# Fitting a helical minibinder to DNA polymerase III subunit chi

How does a rigid helix fit a surface made largely of loops, where aromatic rings and prolines lie among acidic side chains and exposed backbone? This site on DNA polymerase III subunit chi, from Cellvibrionaceae, poses that problem to a 91-residue minibinder. Nothing here is measured experimentally: structures and binding effects alike are computational predictions.

Target sequence: MTRIDFYILPDSAVEQRLTFACRLAQKALQAGSNTYIAVNSAGEAAALDKRLWEFRPESFLPHDCEGEPALQSPIAIGFGDDCGDHHDLLINLKATIPEYFSRFERLAEVVCQDEGVLTQTREHYGFYRHRGYPIKSHDLRKT

Starting binder: DIYDVLDPRNSGEEFARLSEEAFRELDRILDGGPLPLAEILALAEFVGAFIIRLFEKDISPEVRERLFRDAMYFKGRLRDAYKAAKRAAAQ

The predicted pose of the binder on its target:
């Protein structure tokens, strides 16, 4: 059964949400886990693609983007219904819960203090809780 | 070889000189045509290690800024090489 992690960020900035997703993907890569990052659109995929290349000068995180030729990279970004062969970590940045989410061992929801993100992720929390998924919350607003 | 620049015993002056040699070699390698994926990733690891070392060295801010720009330029070229390897594999 998929294990759900909620990461609650102190900032309202969507850019910090993207940066945190990049840090999770880097950590998963270092642990030998594959990662799929679900986003709402091609535009969000392009923003995250740029962020993955740039968020740390010393880091190089090879990844695939939906709509581009794929090398079966350990990290992939997508906005459609197909997560390919990735089954370890799903990072959900979508407004909805992807229908393929239960194929993954772990799912990360990233919450920032933006009203839209808060509304959407509260709905996701209710869905997981109602269906009995194990949930762990990481409140990063505390010192 | 390009890895000589990473020796922690290098003075700031030696580091700067060896950096110029390493970047000339990177330029030659990347201009020489398509690279295997493993080589692209190994060179990317080198560029990352170089950036870490760069901020440890006792060098002028002007030299550090110039070498950082060069490192970021090569990181960008390696990203482009990685993307080109993806396109070639798709054919």
């Amino acid at each position: 059964m998929t294990r759900i992690d909620f990461y609650i960020l102190p900032d309202s900035a969507v850019e910090q949400r993207l940066t945190f997703a990049c840090r999770l993907a880097q950590k998963a890569l270092q642990a030998g886990s594959n990662t799929y990052i679900a986003v709402n659109s091609a535009g969000e995929a392009a923003a995250l693609d740029k962020r993955l290349w740039e968020f740390r000068p010393e880091s190089f995180l090879p990844h695939d983007c939906e709509g581009e030729p794929a090398l079966q990279s350990p990290i992939a970004i997508g906005f459609g219904d197909d997560c390919g062969d990735h089954h370890d970590l799903l990072i959900n940045l979508k407004a909805t819960i992807p229908e393929y989410f239960s194929r993954f061992e772990r799912l990360a929801e990233v919450v920032c203090q933006d009203e839209g993100v808060l509304t959407q992720t509260r709905e996701h929390y209710g869905f997981y809780r109602h269906r009995g998924y194990p949930i762990k919350s990481h409140d990063l607003r505390k010192t | 070889d390009i890895y000589d620049v990473l020796d922690p015993r290098n003075s700031g002056e030696e580091f700067a000189r060896l950096s110029e040699e390493a970047f000339r070699e990177l330029d030659r390698i990347l201009d020489g045509g398509p690279l295997p994926l493993a080589e692209i990733l190994a060179l990317a690891e080198f560029v990352g290690a170089f950036i870490i070392r760069l901020f440890e060295k006792d060098i002028s801010p002007e030299v550090r800024e110039r070498l950082f720009r060069d490192a970021m330029y090569f990181k960008g070229r390696l990203r482009d090489a990685y993307k080109a390897a993806k396109r070639a594999a798709a054919q």

The binder lays helices 3 and 4 against the target's helical Trp53, its loop from Arg56 to Pro62, a strand bearing His63 and Asp64, and a second loop around Pro69 and Leu71. Substitutions are always in the binder. Each mutant is built from and compared with the best design so far, called the template.

## Around the target's Trp53 and Phe60

The first mutant combines Ile2Phe, Phe68Leu and Leu78Ile. Ile2, in helix 1, has no lasting target contact, while in helix 4, Phe68 rests on target Pro57 and Leu78 on target Phe60. Of the two designs, the template is the better predicted binder. Ile78 still meets Phe60, but Leu68 loses Pro57, so the missing ring may contribute.

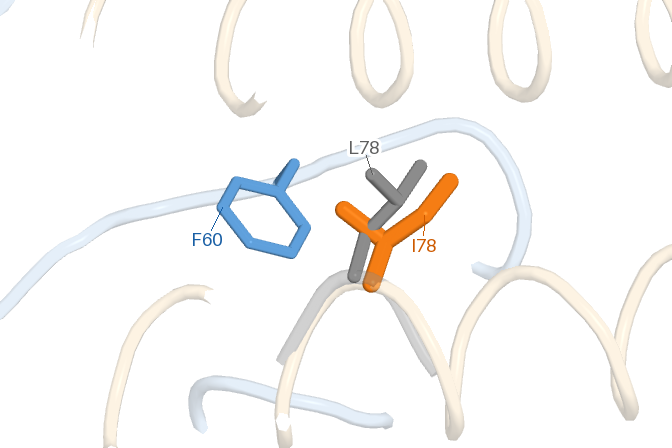
Leu78Ile beside target Phe60, with the old side chain gray, the new one orange and the target blue. Here and below, any dashes link polar atoms that lie close in one sampled model; the discussion ignores those that don't recur across predictions.

Next come Gly48Ile, Arg79Phe and Lys86Tyr. Gly48, in helix 3, grazes target Glu58. In helix 4, Arg79 lies against target Trp53, while Lys86 hydrogen-bonds to the target's His63 backbone, pairs with its Asp64 and Glu68, and touches its Pro69 and Leu71. The model suggests that affinity falls far below the template's. No reliable bound arrangement emerges, so contacts cannot apportion the loss.

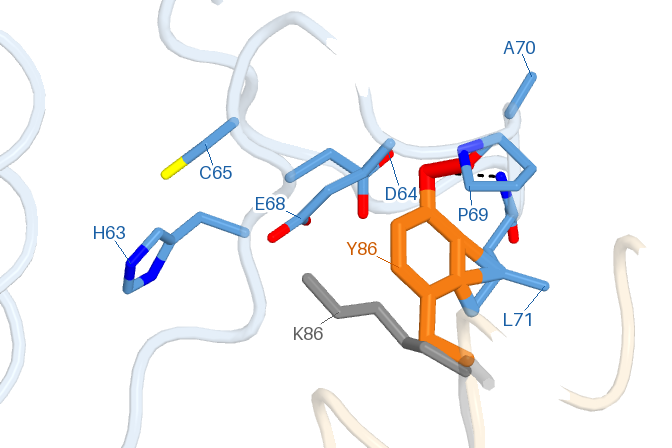
Lys86Tyr with target residues including His63, Asp64, Glu68 and Leu71.

Ala44Leu enlarges a helix 3 side chain that touches target Phe60. Once it is made, the predicted interaction is strengthened, and this mutant becomes the template. Leu44 reaches both Trp53 and Phe60 of the target, probably filling space beside the two rings. Binder Tyr82 trades target Pro62 and Ser73 for Phe60, binder Leu78 leaves Phe60, and binder Lys83 gains a salt bridge to target Asp49.

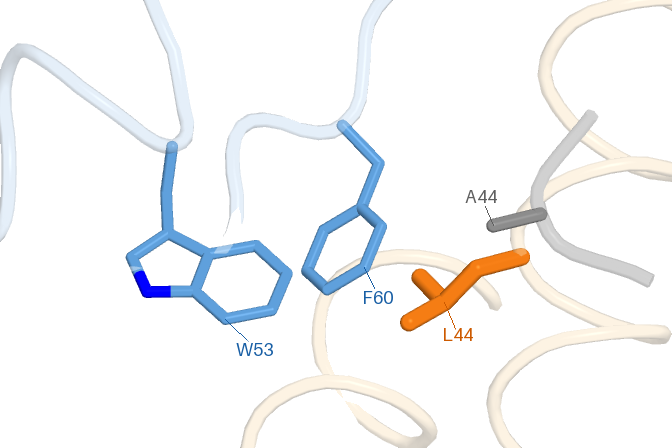
Ala44Leu with target Trp53 and Phe60.

Glu21Arg reverses a charge in helix 2, at a position with no steady target partner. Neither design is clearly the better predicted binder, so the template stays. Arg21 finds no partner either, which likely explains the tie.

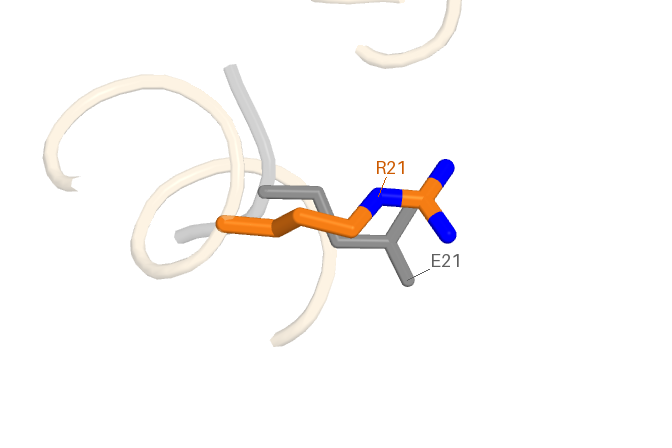
Glu21Arg, with no target residue near enough to draw.

Leu44Val shortens the side chain spanning target Trp53 and Phe60. Modelled affinity ends up much lower. Val44 still touches both rings, and binder Arg79 even gains a salt bridge to target Asp49, so the contacts alone do not explain the drop. Valine branches at its beta carbon, which may suit both the helix and the packing less well.

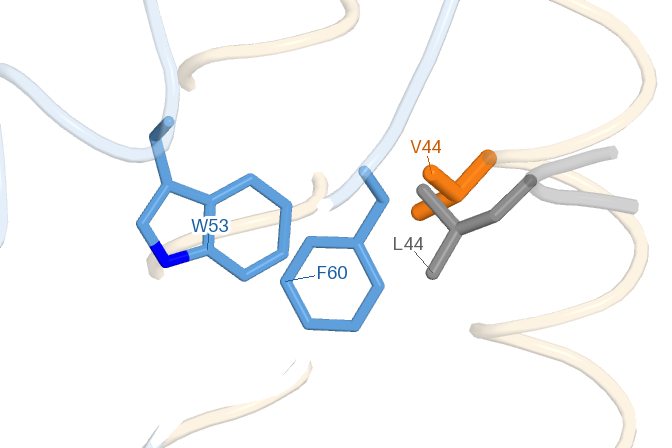
Leu44Val with target Trp53 and Phe60.

## Along the faces of helices 3 and 4

Arg79Glu, Lys86Gln and Ala90Ile alter helix 4, where Arg79 meets target Trp53, Lys86 engages target His63, Asp64 and Leu71, and Ala90 touches target Pro69. The predicted interaction is severely undermined. The binder can no longer be placed with confidence; removing two positive charges and adding a negative one plausibly suits this acidic site poorly.

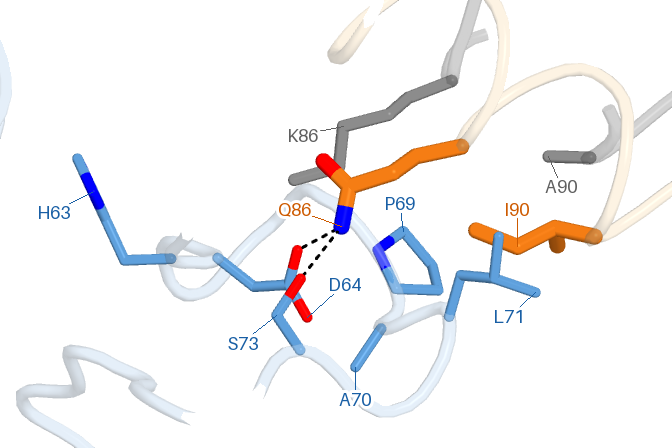
Lys86Gln and Ala90Ile with target residues including His63, Asp64, Pro69 and Leu71.

Another mutant joins Leu41Phe and Ile52Leu, in helix 3, with Arg79Phe. The old residues touch target Phe60, Glu58 and Trp53, respectively. The template is expected to bind better than this mutant. All three contacts survive, and Phe41 adds target Pro62. Binder Glu45 reaches target Phe60, while binder Tyr82 leaves that ring for the target's His63 backbone. More contacts need not mean a better fit, though no single substitution can be blamed.

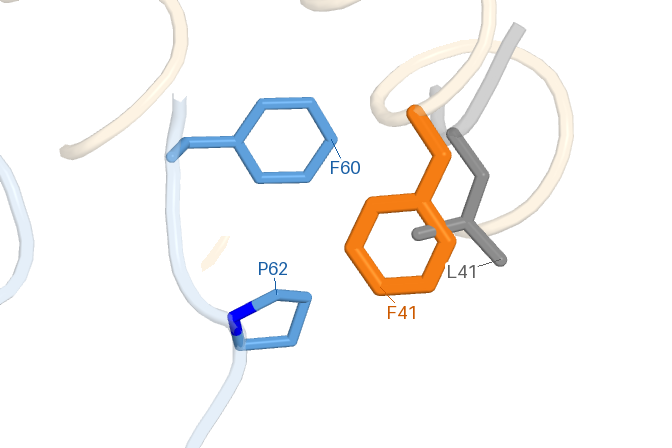
Leu41Phe with target Phe60 and Pro62.

Phe68Val, Lys86His and Ala90Leu replace the ring on target Pro57, the lysine at target His63 and Asp64, and the methyl group on target Pro69. Computed affinity drops sharply. Leu90 keeps Pro69, but Val68 loses Pro57. His86 bonds to the Pro69 backbone and retains target Leu71 while giving up His63 and Asp64. Either set of losses could matter.

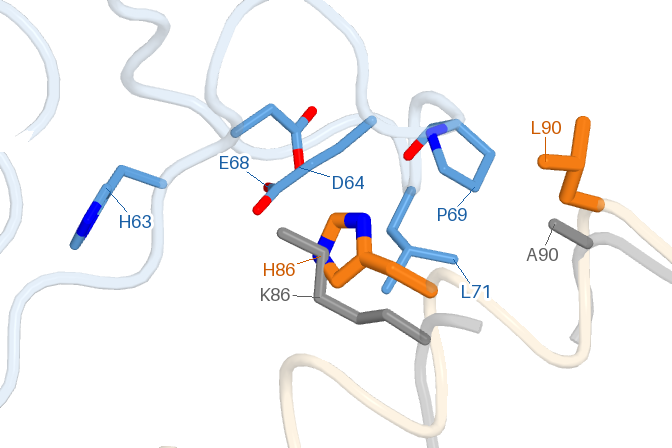
Lys86His and Ala90Leu with target His63, Asp64, Glu68, Pro69 and Leu71.

Gly48His puts a side chain where glycine only brushes target Glu58. With it, the modelled interaction is weakened. His48 contacts target Glu58, Ser59 and Phe60, and binder Lys86 gains a hydrogen bond to the target's Pro69 backbone. Despite these gains, the ring may crowd a loop that glycine lets approach closely.

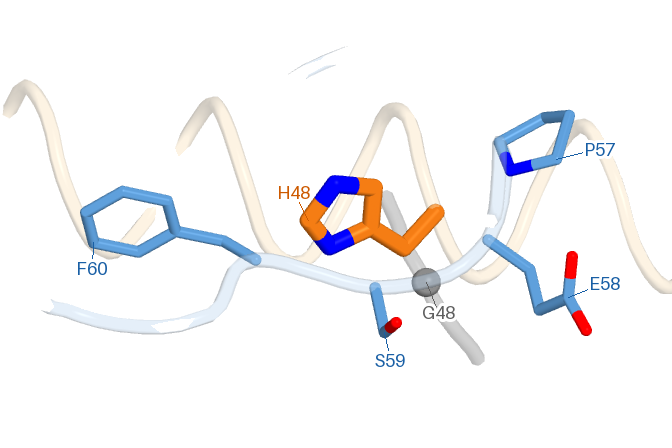
Gly48His with target Pro57, Glu58, Ser59 and Phe60.

Arg79Met swaps the arginine lying on target Trp53 for a flexible, neutral chain. The template is by far the better predicted binder. Met79 still touches Trp53, but binder Tyr82 loses target Phe60. Nonpolar contact seems insufficient here; arginine's charge may favor both the tryptophan ring and its acidic surroundings.

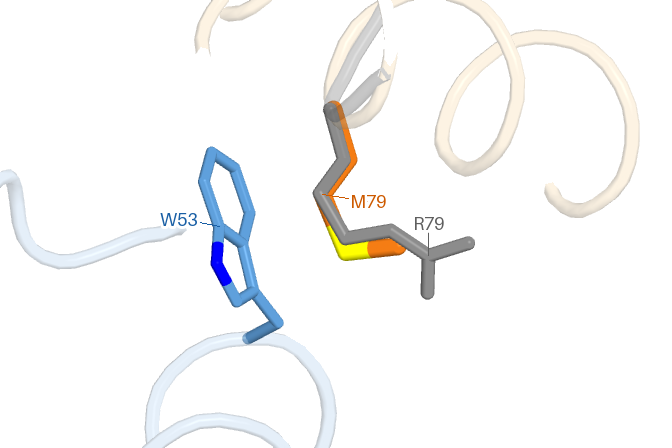
Arg79Met with target Trp53.

## The target's backbone and carboxylates

Asn10Leu, Phe55Arg and Ala89Leu come together. Asn10, in a loop, and Phe55, in helix 3, lack steady target contacts, and Ala89, in helix 4, just grazes target Leu71. The model suggests higher affinity, and all three enter the template. Arg55 forms a salt bridge with target Glu58, Leu10 has no partner, Leu89 remains marginal, and binder Lys86 picks up target Pro69. The new charge pair is a plausible cause, although it is not tested alone.

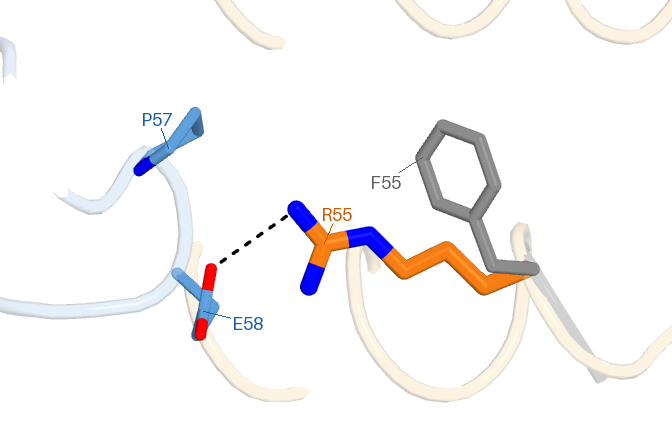
Phe55Arg with target Pro57 and Glu58.

Lys75Leu removes a helix 4 amine that hydrogen-bonds to the backbone of target Trp53, Pro57 and Ser59. Once it is gone, the predicted interaction is undermined. Leu75 rests against Trp53 and Pro57, but its side chain cannot donate hydrogen bonds, probably leaving the target's carbonyls unsatisfied.

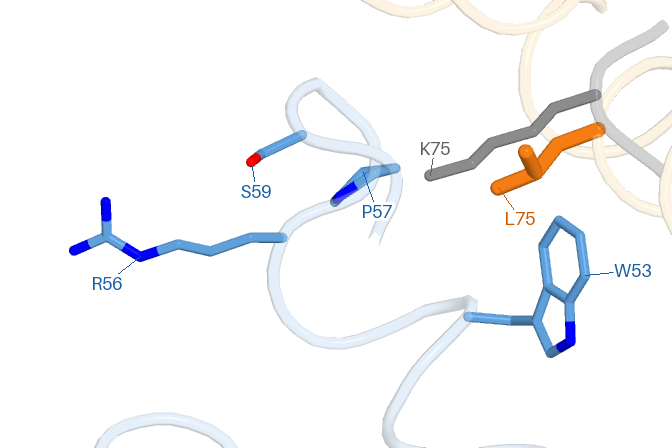
Lys75Leu with target Trp53, Arg56, Pro57 and Ser59.

Phe68Val, Lys75Thr and Arg87Gly change that same lysine, the ring on target Pro57, and a helix 4 arginine touching target Pro69. The predictions strongly prefer the template. No dependable complex is obtained. Threonine is probably too short to replace lysine, and glycine may loosen the helix, but the three effects cannot be separated.

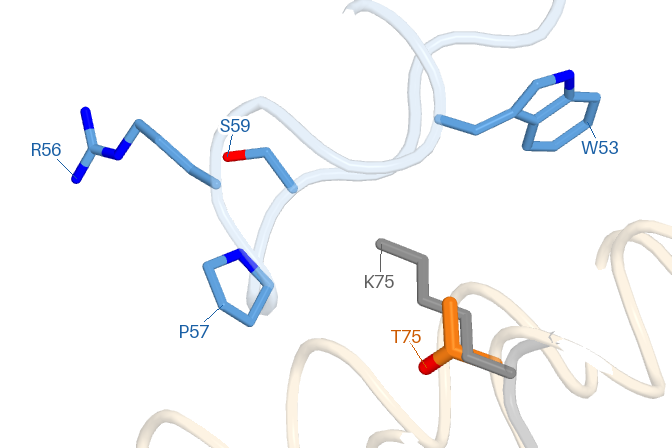
Lys75Thr with target Trp53, Arg56, Pro57 and Ser59.

Glu56Gly accompanies Lys86Arg. Binder Glu56, in helix 3, has no regular partner, whereas Lys86 bonds to target His63 and Asp64 and leans on Pro69 and Leu71. Modelled affinity is much lower than before. Arg86 keeps all those partners and adds a bond to the Pro69 backbone, so the contacts offer no explanation. The bulkier charged group, a glycine-weakened helix, or both could be responsible.

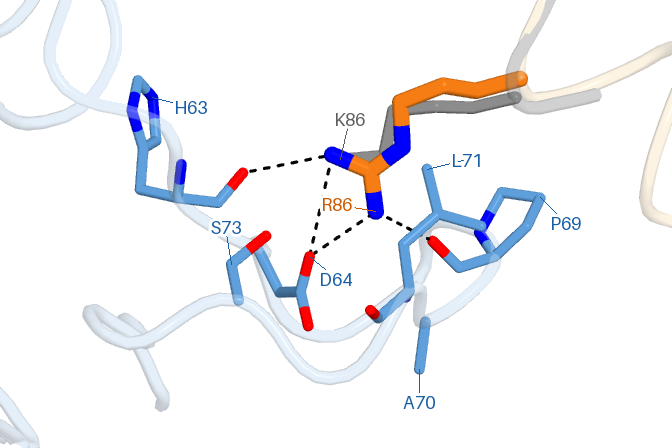
Lys86Arg with target residues including His63, Asp64, Pro69 and Leu71.

## The rim and the binder's outer surface

Pro36Ser changes a binder loop residue with no persistent target contact. The predicted interaction is roughly preserved, and the template keeps proline. Ser36 also stays clear of the target. Binder Lys86 loses its contact with target Pro69, apparently at little cost.

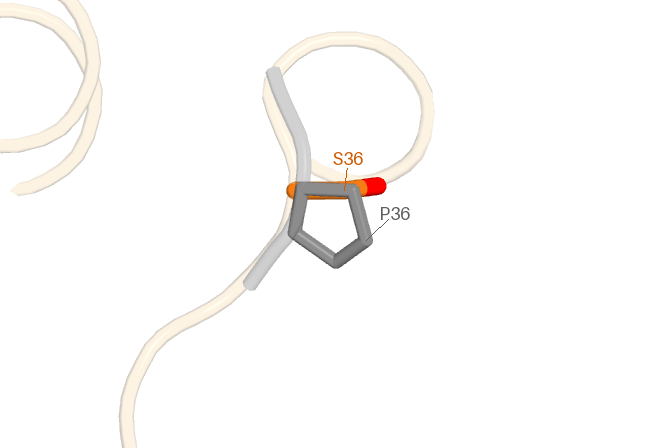
Pro36Ser, with no target residue near enough to draw.

Glu21Arg returns on the current template, where Glu21 still has no target partner. The predictions again favor neither design, and the substitution is not kept. Arg21 remains unpaired, suggesting that added positive charge does little without a partner in reach.

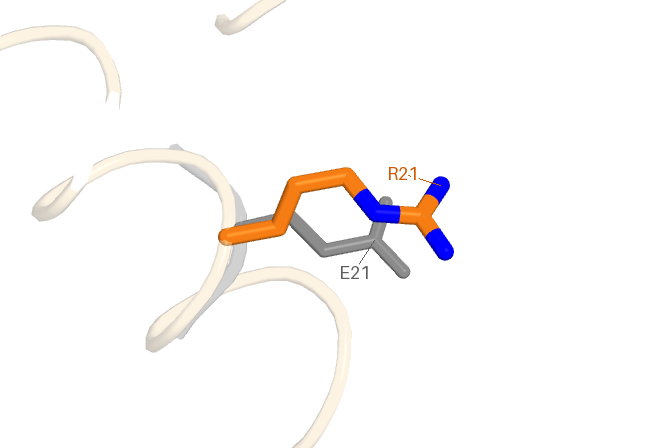
Glu21Arg, with no target residue close enough to appear.

Ile2Met and Ala85Phe alter positions in helices 1 and 4, neither in steady contact with the target. Computed affinity rises, and both join the template. Met2 makes no lasting contact, and Phe85 only skims target Leu71. These contacts explain little; the ring might shelter the interface edge, or either substitution might steady the binder.

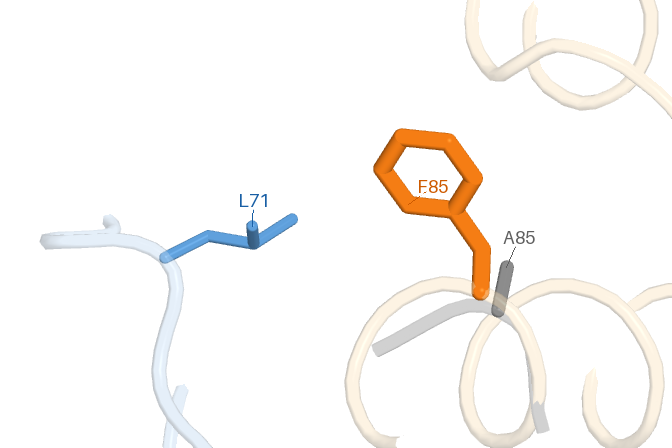
Ala85Phe with target Leu71.

## Across the middle of the interface

Leu44Ile and Ile51Leu exchange isomers in helix 3, where Leu44 meets target Trp53 and Phe60 and Ile51 meets target Pro57 and Glu58. The predicted interaction is greatly weakened. Both positions keep their partners, so any explanation must lie in finer detail. Isoleucine shares valine's beta branch, consistent with the Leu44Val result, though Leu51 may also contribute.

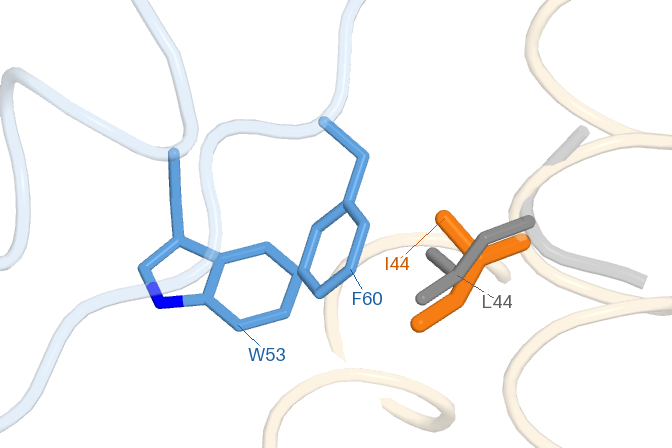
Leu44Ile with target Trp53 and Phe60.

Ile51Thr, Lys83Tyr and Lys86Val replace the isoleucine on target Pro57 and Glu58 and two helix 4 lysines. Lys83 pairs with target Asp49 and Glu68, while Lys86 bonds to target His63 and Asp64 and lies along Pro69 to Leu71. Of the two designs, the template is predicted to bind far better. Thr51 loses Glu58, Tyr83 hydrogen-bonds to target Asp49 and Trp53, and Val86 keeps only Pro69 and Leu71. Binder Arg87 now pairs with target Glu68, and binder Lys75 adds the target's Arg56 backbone, but these gains apparently cannot offset the losses.

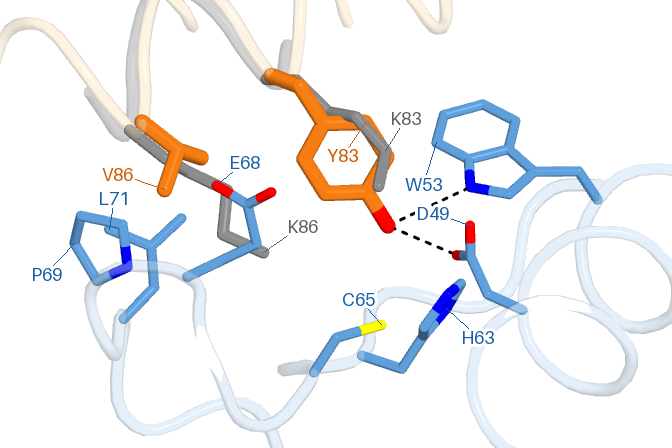
Lys86Val and Lys83Tyr with target residues including Asp49, Trp53, His63, Glu68 and Leu71.

## What the site asks of a binder

The best design carries Ile2Met, Asn10Leu, Ala44Leu, Phe55Arg, Ala85Phe and Ala89Leu. It is predicted to bind far better than the starting design, through a confidently modelled interface.

Final binder: DMYDVLDPRLSGEEFARLSEEAFRELDRILDGGPLPLAEILALLEFVGAFIIRLREKDISPEVRERLFRDAMYFKGRLRDAYKAFKRALAQ

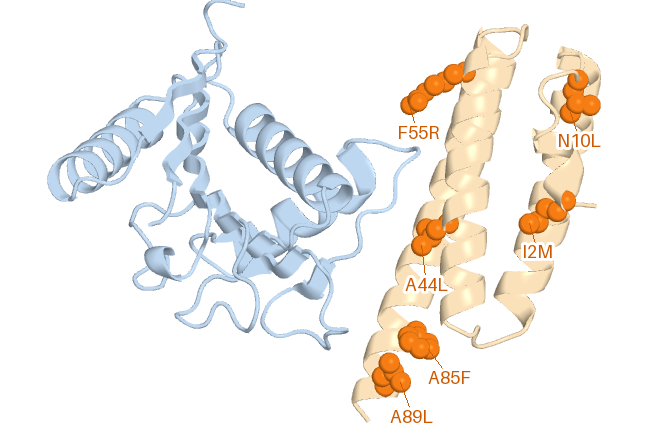
The final complex, with the target pale blue, the binder pale orange and side chains that differ from the start as orange spheres.

The predictions favor a closely fitted nonpolar center. Leucine at binder position 44, the only gain traced to a single substitution, covers target Trp53 and Phe60 alongside binder Leu41 and Tyr82. Binder Ile51, Phe68 and Met72 surround target Pro57, and glycine at binder position 48 appears to leave room for that loop.

Around this center, they favor well-placed positive side chains: Lys75 for the target's backbone carbonyls, Arg79 against target Trp53, and Lys86 at target His63 and Asp64. The first two are supported by single substitutions, whereas Lys86 is only ever changed in combination. Binder Arg55 pairs with target Glu58, and binder Lys83 with target Asp49 and Glu68.

The predictions disfavor beta branching at binder position 44, bulk at 48, and neutral replacements at 75 or 79. Every mutant that replaces binder Phe68 or Lys86 also fares worse, while the substitutions at 21 and 36 make little difference. In these models, a side chain's shape and the placement of its charge count for more than how many target residues it touches.